The target was an acetyltransferase (GNAT) domain protein from Leptospira.

Target sequence: MEEFVLIKAKIDFIKEVYDLSNSREVRENSLNPSEIPWDVHVEWYNSKIKAAPENLFLIITDVNGEFLGQVRFQAANSEEAVISISLSKTARGRSLASKILEAACKLYAAENLEKRTILAQISKDNIPSIKSFSRAAFIYDSDFELDKKQYILMKKVI

Starting minibinder sequence: NNKEHQKRVLAKLREAYEELLARGAYSDELILIPAQYQDNIEYAATEEDFDKLLEQFREAISKIKV

The predicted pose of the binder on its target:
Amino acid sequence: MEEFVLIKAKIDFIKEVYDLSNSREVRENSLNPSEIPWDVHVEWYNSKIKAAPENLFLIITDVNGEFLGQVRFQAANSEEAVISISLSKTARGRSLASKILEAACKLYAAENLEKRTILAQISKDNIPSIKSFSRAAFIYDSDFELDKKQYILMKKVI
Amino acid sequence: NNKEHQKRVLAKLREAYEELLARGAYSDELILIPAQYQDNIEYAATEEDFDKLLEQFREAISKIKV
Repeated sequence: MEEFVLIKAKIDFIKEVYDLSNSREVRENSLNPSEIPWDVHVEWYNSKIKAAPENLFLIITDVNGEFLGQVRFQAANSEEAVISISLSKTARGRSLASKILEAACKLYAAENLEKRTILAQISKDNIPSIKSFSRAAFIYDSDFELDKKQYILMKKVI
Repeated sequence: NNKEHQKRVLAKLREAYEELLARGAYSDELILIPAQYQDNIEYAATEEDFDKLLEQFREAISKIKV
């Protein structure tokens, strides 16, 4: 039995998201690896929890309310949105990630009836993430390079 | 301030994005590149960070086929 809950982000988890975003692993893999100042994060977080349904910001918890990570959608146009996911170290392995992705995409589709495609940009060397997206029915589409880093594009029709 | 600089950089990204769409550029790259840069620009705290991100974005955009 898989035990996680998706909730729309509120102020409650601002510190947990900050710590995850500022973790060494996340910073090193970002286009801008600089540490995020707290006040910058507060402004970012408050704007994201008020975002329109097409820019959905979800917190992932276990059934006891403990933080497991976050998943967000950013609308690109009327039919497409980009998904991103970050899981805490306490989150379970790759099978949990794929179940979270499936549930998040289902929720997004139900709240955004006009959307047809969800896009994921994944570092080419992040094999665990690629497998998780594949298990969540994302299909490999193409390779691309950004800032000398190699990525793949995966797509899910919803 | 940081918020105002962030707004100026995002406006430049939007302008470049709209120009590429008007020229018939490939849509998948136009979706992924702006989305990837938005969070990084929103988290940037220094003029140097903003300048690096803008330069990187301009270079990435220059590689998109029309």

All structures and outcomes described here were computed rather than measured, and remain unverified predictions.

Following Y43H, the complex with the target was predicted to be far more stable. Tyr43, in the binder's second helix, had packed against the target's Ile36, His41 and Trp44 and hydrogen-bonded to His41. Histidine retained only the packing on Ile36 and Trp44. Its smaller ring may have fitted more comfortably, though the contacts did not explain so large a gain. This variant became the running best.

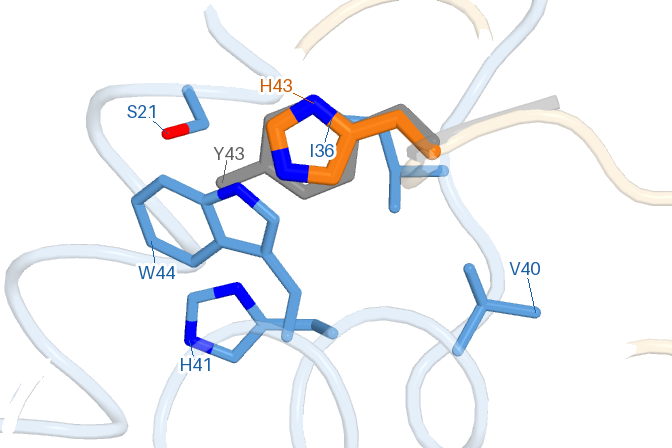
Y43H near the target's Ile36, His41 and Trp44, with the old side chain in gray, the new one in orange and target residues in blue. The close-ups each come from a single predicted structure, whose polar contacts are dashed; the text goes by what most predictions agree on, which may be fewer bonds.

With K52R in place, the binder was predicted to outperform the running best. Lys52, in the third helix, had no lasting contact with the target, whereas arginine hydrogen-bonded to the target's Asn32. Its guanidinium group, which offers hydrogen-bond donors in several directions, probably suited that exposed amide. The mutation was kept.

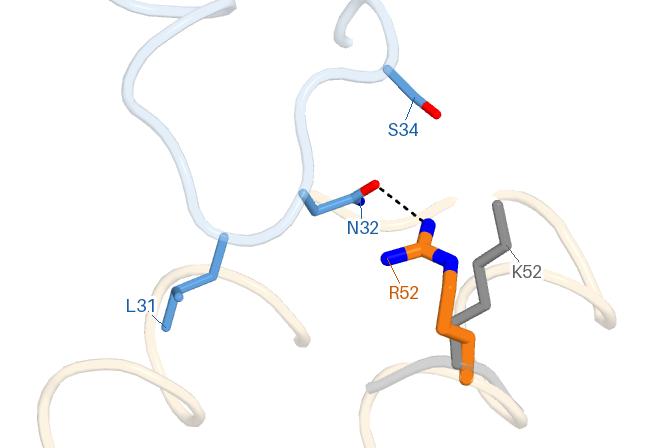
K52R beside the target's Leu31, Asn32 and Ser34.

Binding after D39M, A44L and Q56N was predicted to deteriorate sharply. The model could no longer place the binder reliably, so the new contacts were unknown. Methionine could not have maintained the salt bridge from binder Asp39 to target Arg72, and leucine added bulk to a binder loop near the target's Asn32 and Val40. Gln56 had only grazed the target. No single mutation could be blamed, and none was kept.

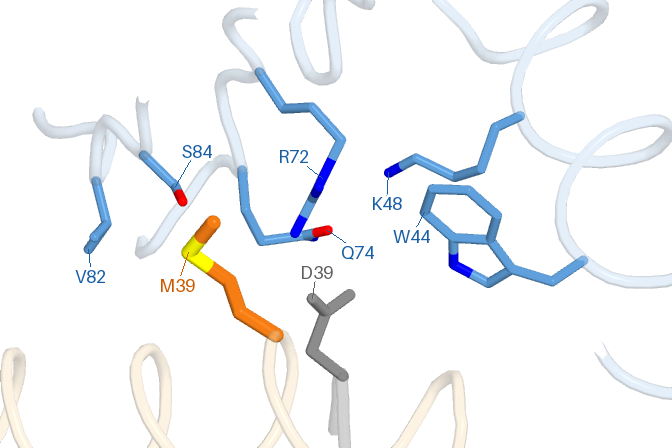
D39M near the target's Trp44, Lys48 and Arg72.

With the running best as the baseline, A44S left predicted affinity about the same. Ala44 had only brushed the target's Asn32 and Val40, while the serine hydroxyl hydrogen-bonded to Asn32. Other contacts came and went, including a loss of packing between binder Asn40 and Asn32, which may have offset the new bond. The variant was not adopted.

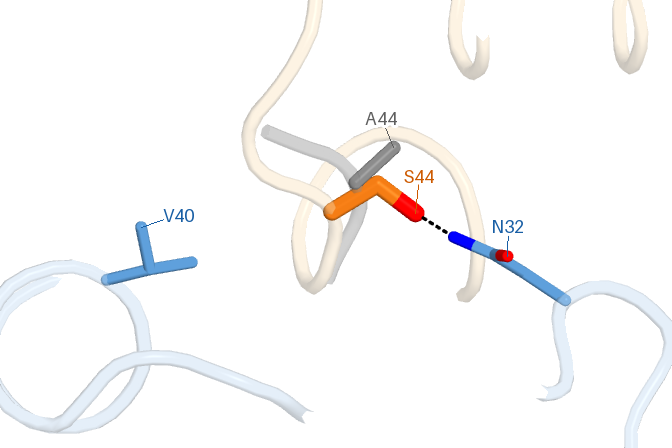
A44S beside the target's Asn32 and Val40.

Following Q6E, D49E and Q56Y, the modelled complex was much less stable. Position 6, in the binder's first helix, lost only a glancing contact with target Val40. In the third helix, Glu49 reproduced aspartate's packing on the target's Asn32 and hydrogen bond to Ser34, and Tyr56 packed against target Asp147. These contacts did not account for the decline, and the variant was discarded.

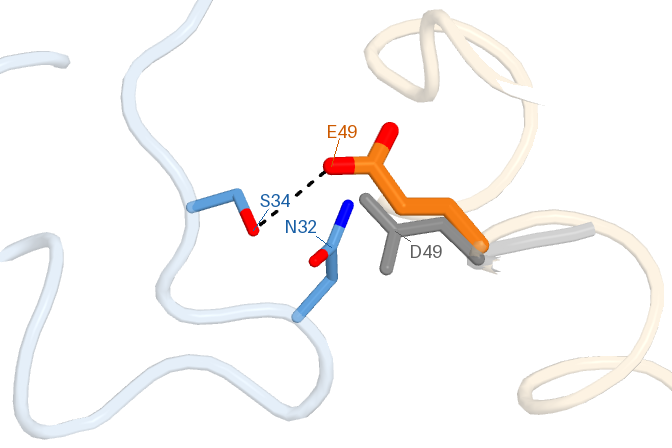
D49E beside the target's Asn32 and Ser34.

With D28Q and Q36R in place, the binder was expected to underperform the running best. In the second helix, Asp28 had formed a salt bridge with the target's Lys155 and packed on Leu119 and Leu153. Gln28 kept only Leu153. Arg36 extended glutamine's contact with target Gln121 to Leu31, Leu146 and Tyr151, hydrogen-bonding to the last. The lost charge pair may have outweighed these additions. Neither mutation was kept.

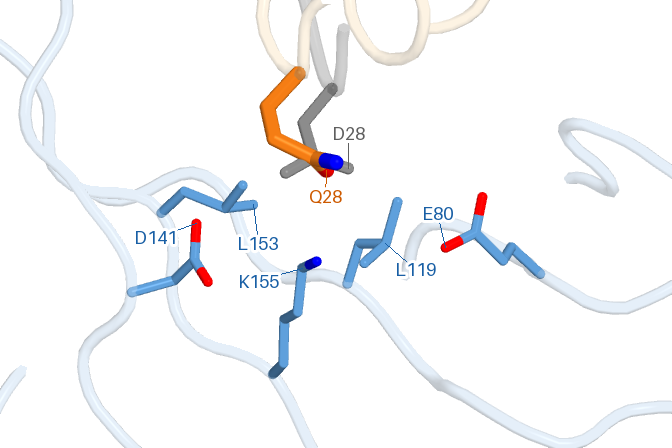
D28Q among the target's Glu80, Leu119, Asp141, Leu153 and Lys155.

Binding after I31S, Q38Y and A44T was predicted to be much weaker. Binder Ile31 had lain against the target's Ala76, Glu80 and Leu119, and serine exchanged this packing for hydrogen bonds to Asn77 and Glu80. Tyr38 only skimmed target Gln74, while Thr44 hydrogen-bonded to target Asn32. Exposed hydrogen bonds compete with water and may have been poor compensation for lost nonpolar contact. The running best stood.

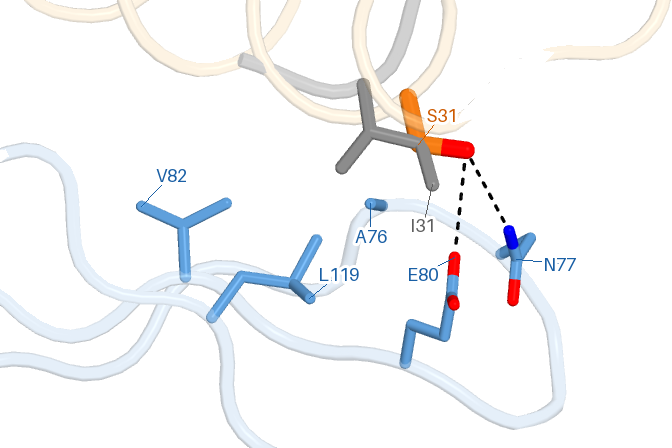
I31S near the target's Ala76, Asn77, Glu80 and Leu119.

Relative to the running best, Y26N and N40A raised predicted affinity. Tyr26, in a binder loop, had only grazed target Glu80, and asparagine made no lasting contact. In the second helix, Ala40 gave up asparagine's hydrogen bonds to the target's Ser30 and Asn32 backbone but still packed on Leu31. Alanine favors helices and costs less to remove from water, which may have helped, though neither mutation was tested alone. Both were carried forward.

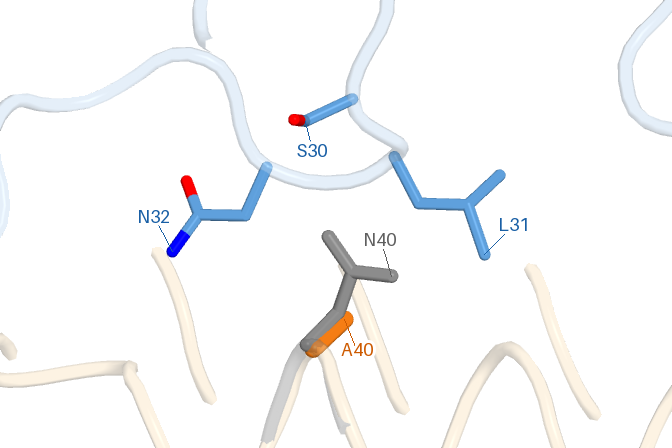
N40A beside the target's Ser30, Leu31 and Asn32.

Following D28Q alone, the complex was predicted to be less stable. The binder again lost its salt bridge to the target's Lys155 and this position's packing on Leu119. Although the neutral amide removed a negative charge near the target's acidic Glu80 and Asp141, the pairing with Lys155 apparently mattered more. Asp28 stayed.

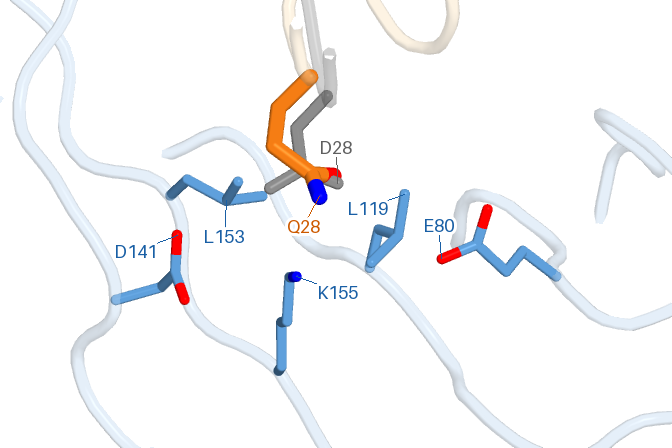
D28Q with the target's Glu80, Leu119, Asp141, Leu153 and Lys155.

With A40G in place, the modelled binder fell short of the running best. Glycine lacked the methyl group that had packed on the target's Leu31, and only brushed Asn32. Its flexibility may also have loosened the binder's helix. Ala40 was retained.

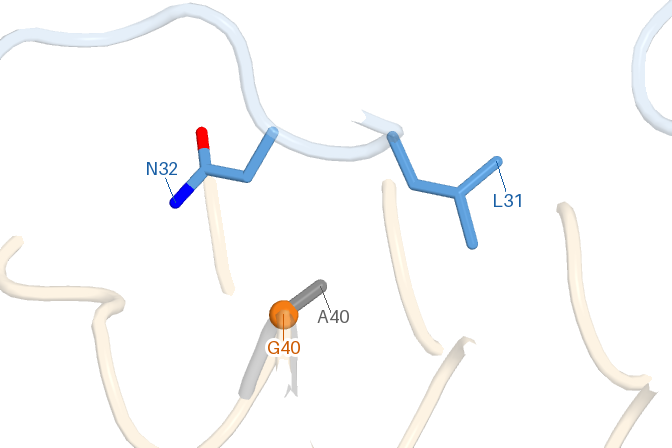
A40G beside the target's Leu31 and Asn32.

Predicted binding after D28M, I31S and L53I deteriorated greatly. Met28 packed against the target's Lys155 but could not pair with its charge, and Ser31 made only faint contacts where isoleucine had packed. In the third helix, Ile53 kept leucine's contact with target Asn32 but lost Leu31. Binder Leu32 also left the target's Val82 and Leu119, suggesting a wider loosening of the hydrophobic contacts. The variant was set aside.

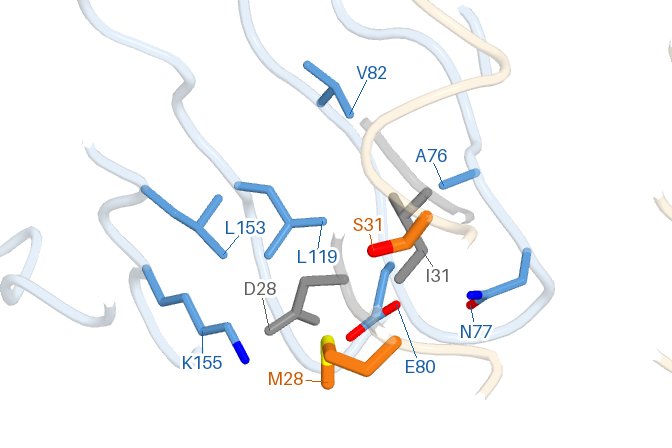
D28M and I31S near the target's Ala76, Glu80, Leu119, Leu153 and Lys155.

Against the running best, E42W and A44N lowered predicted affinity steeply. No dependable bound arrangement emerged. Binder Glu42 had packed on the target's Trp44 and formed a salt bridge with Lys48, which tryptophan could not replace. Asparagine also enlarged position 44 in the adjoining loop, so either lost charge or crowding might have been responsible. Neither mutation was retained.

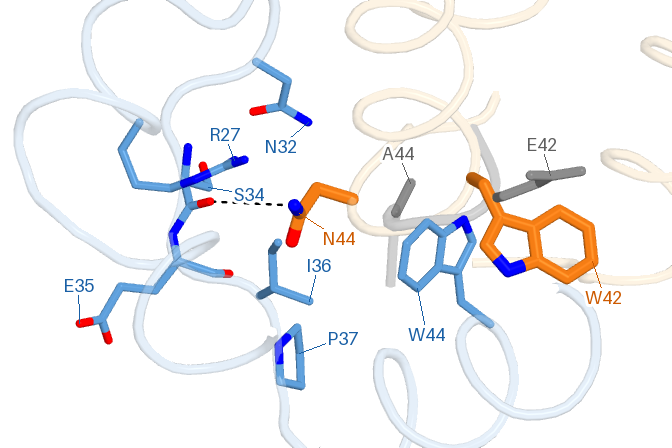
E42W and A44N near the target's Asn32, Ile36, Pro37 and Trp44.

Following A40S, E42Q and D49S, the computed complex was far less stable. Ser40 lost alanine's packing on the target's Leu31. Gln42 still lay against Trp44 but had no salt bridge to Lys48, and Ser49 no longer packed on Asn32 or hydrogen-bonded to Ser34. Binder Asp39 picked up Lys48 and Trp44, apparently without making up for these losses. The variant was dropped.

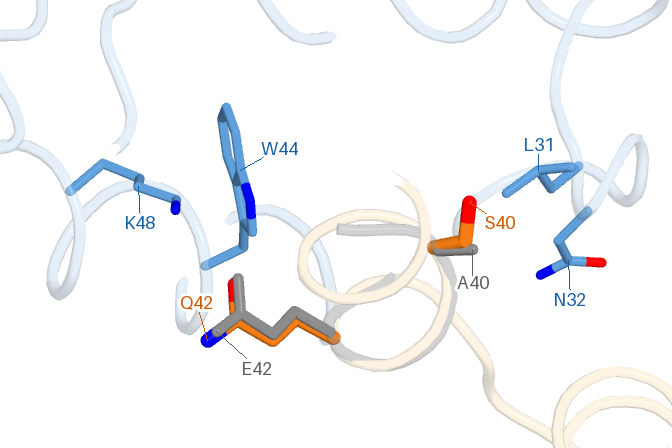
E42Q and A40S near the target's Leu31, Asn32, Trp44 and Lys48.

With A44K and A60L in place, the binder was predicted to fall far behind the running best. Both alanines had made only slight contact, Ala44 with the target's Asn32 and Val40, and Ala60, in the third helix, with Leu146. The larger side chains may have lacked room, but no trustworthy bound structure was available to show this. Both alanines stayed.

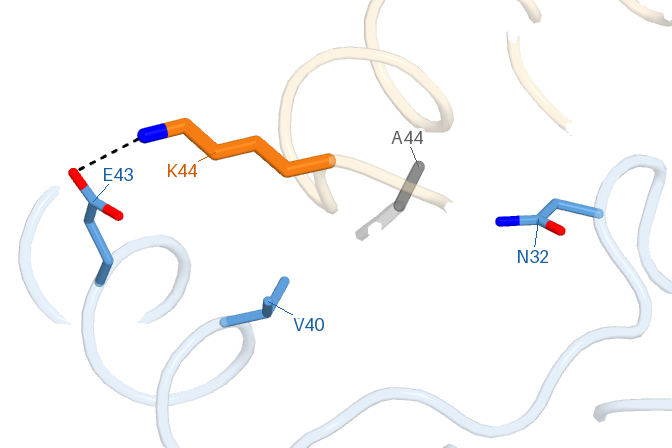
A44K near the target's Asn32, Val40 and Glu43.

Predicted binding after R8E remained comparable. Neither arginine nor glutamate at this position in the first helix made lasting contact with the target, which probably explained why a charge reversal mattered so little. The mutation was not carried forward.

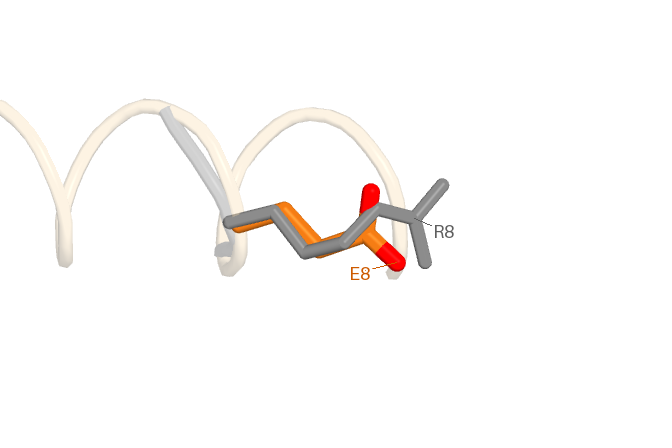
R8E, with no target residue close enough to be drawn.

With the running best as the baseline, E29I, Q36R and A44S raised predicted affinity. Glu29, in the second helix, had only grazed the target's Phe144, whereas isoleucine packed against it, a suitable nonpolar partner for an aromatic ring. Arg36 lay on target Val82 in place of glutamine's Gln121 and Leu146, and Ser44 again hydrogen-bonded to target Asn32. Ile29 was a plausible source of the gain, since A44S alone had changed little and Q36R had appeared in a poorer variant, but it was never isolated. All three were kept.

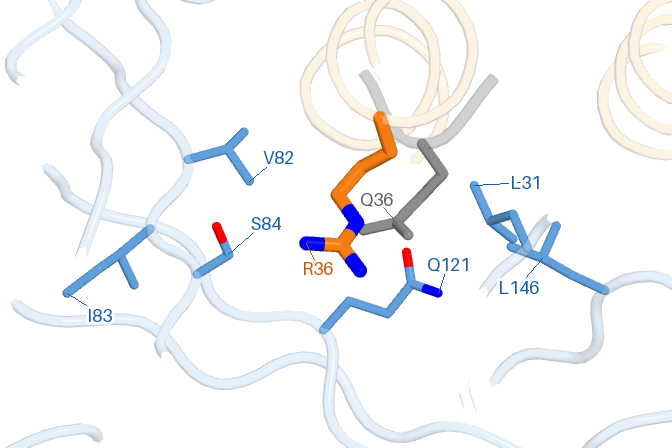
Q36R among the target's Leu31, Val82, Gln121 and Leu146.

This variant was the best overall. It carried Y26N, E29I, Q36R, N40A, Y43H, A44S and K52R, had a confidently modelled interface, and was predicted to bind far better than the starting design.

Final sequence: NNKEHQKRVLAKLREAYEELLARGANSDILILIPARYQDAIEHSATEEDFDRLLEQFREAISKIKV

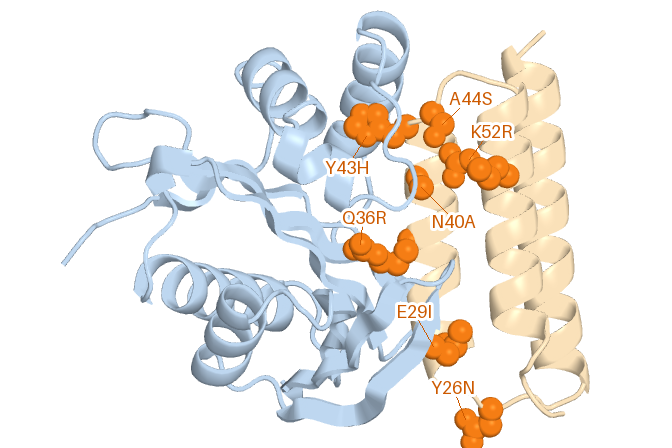
The final complex, with the target in pale blue, the binder in pale orange and side chains that differ from the start as orange spheres.

The predictions favored a binder whose second helix carried most of the interface. Its nonpolar Ile29, Ile31, Leu32 and Ile33 covered the target's Val82, Leu119, Phe144 and Leu146. Acidic side chains met the target's positive charges, with Asp28 paired to Lys155, Asp39 to Lys48 and Arg72, and Glu42 to Lys48. Alanine suited position 40, against target Leu31. Histidine was strongly preferred to tyrosine at position 43, where in the final model it packed on the target's Ile36, His41 and Trp44 and hydrogen-bonded to His41. Binder Ser44, Asp49 and Arg52 supplied hydrogen bonds around the target's Asn32 and Ser34, with Leu53 packing alongside.

The predictions disfavored neutralizing binder Asp28 or placing glycine at position 40. They also argued against removing the charge at 39 or 42, serine at 31, and anything larger than serine at 44, although those changes were seen only alongside other mutations. Extra hydrogen bonds did not reliably improve predicted binding, particularly when packing or a salt bridge was lost in exchange.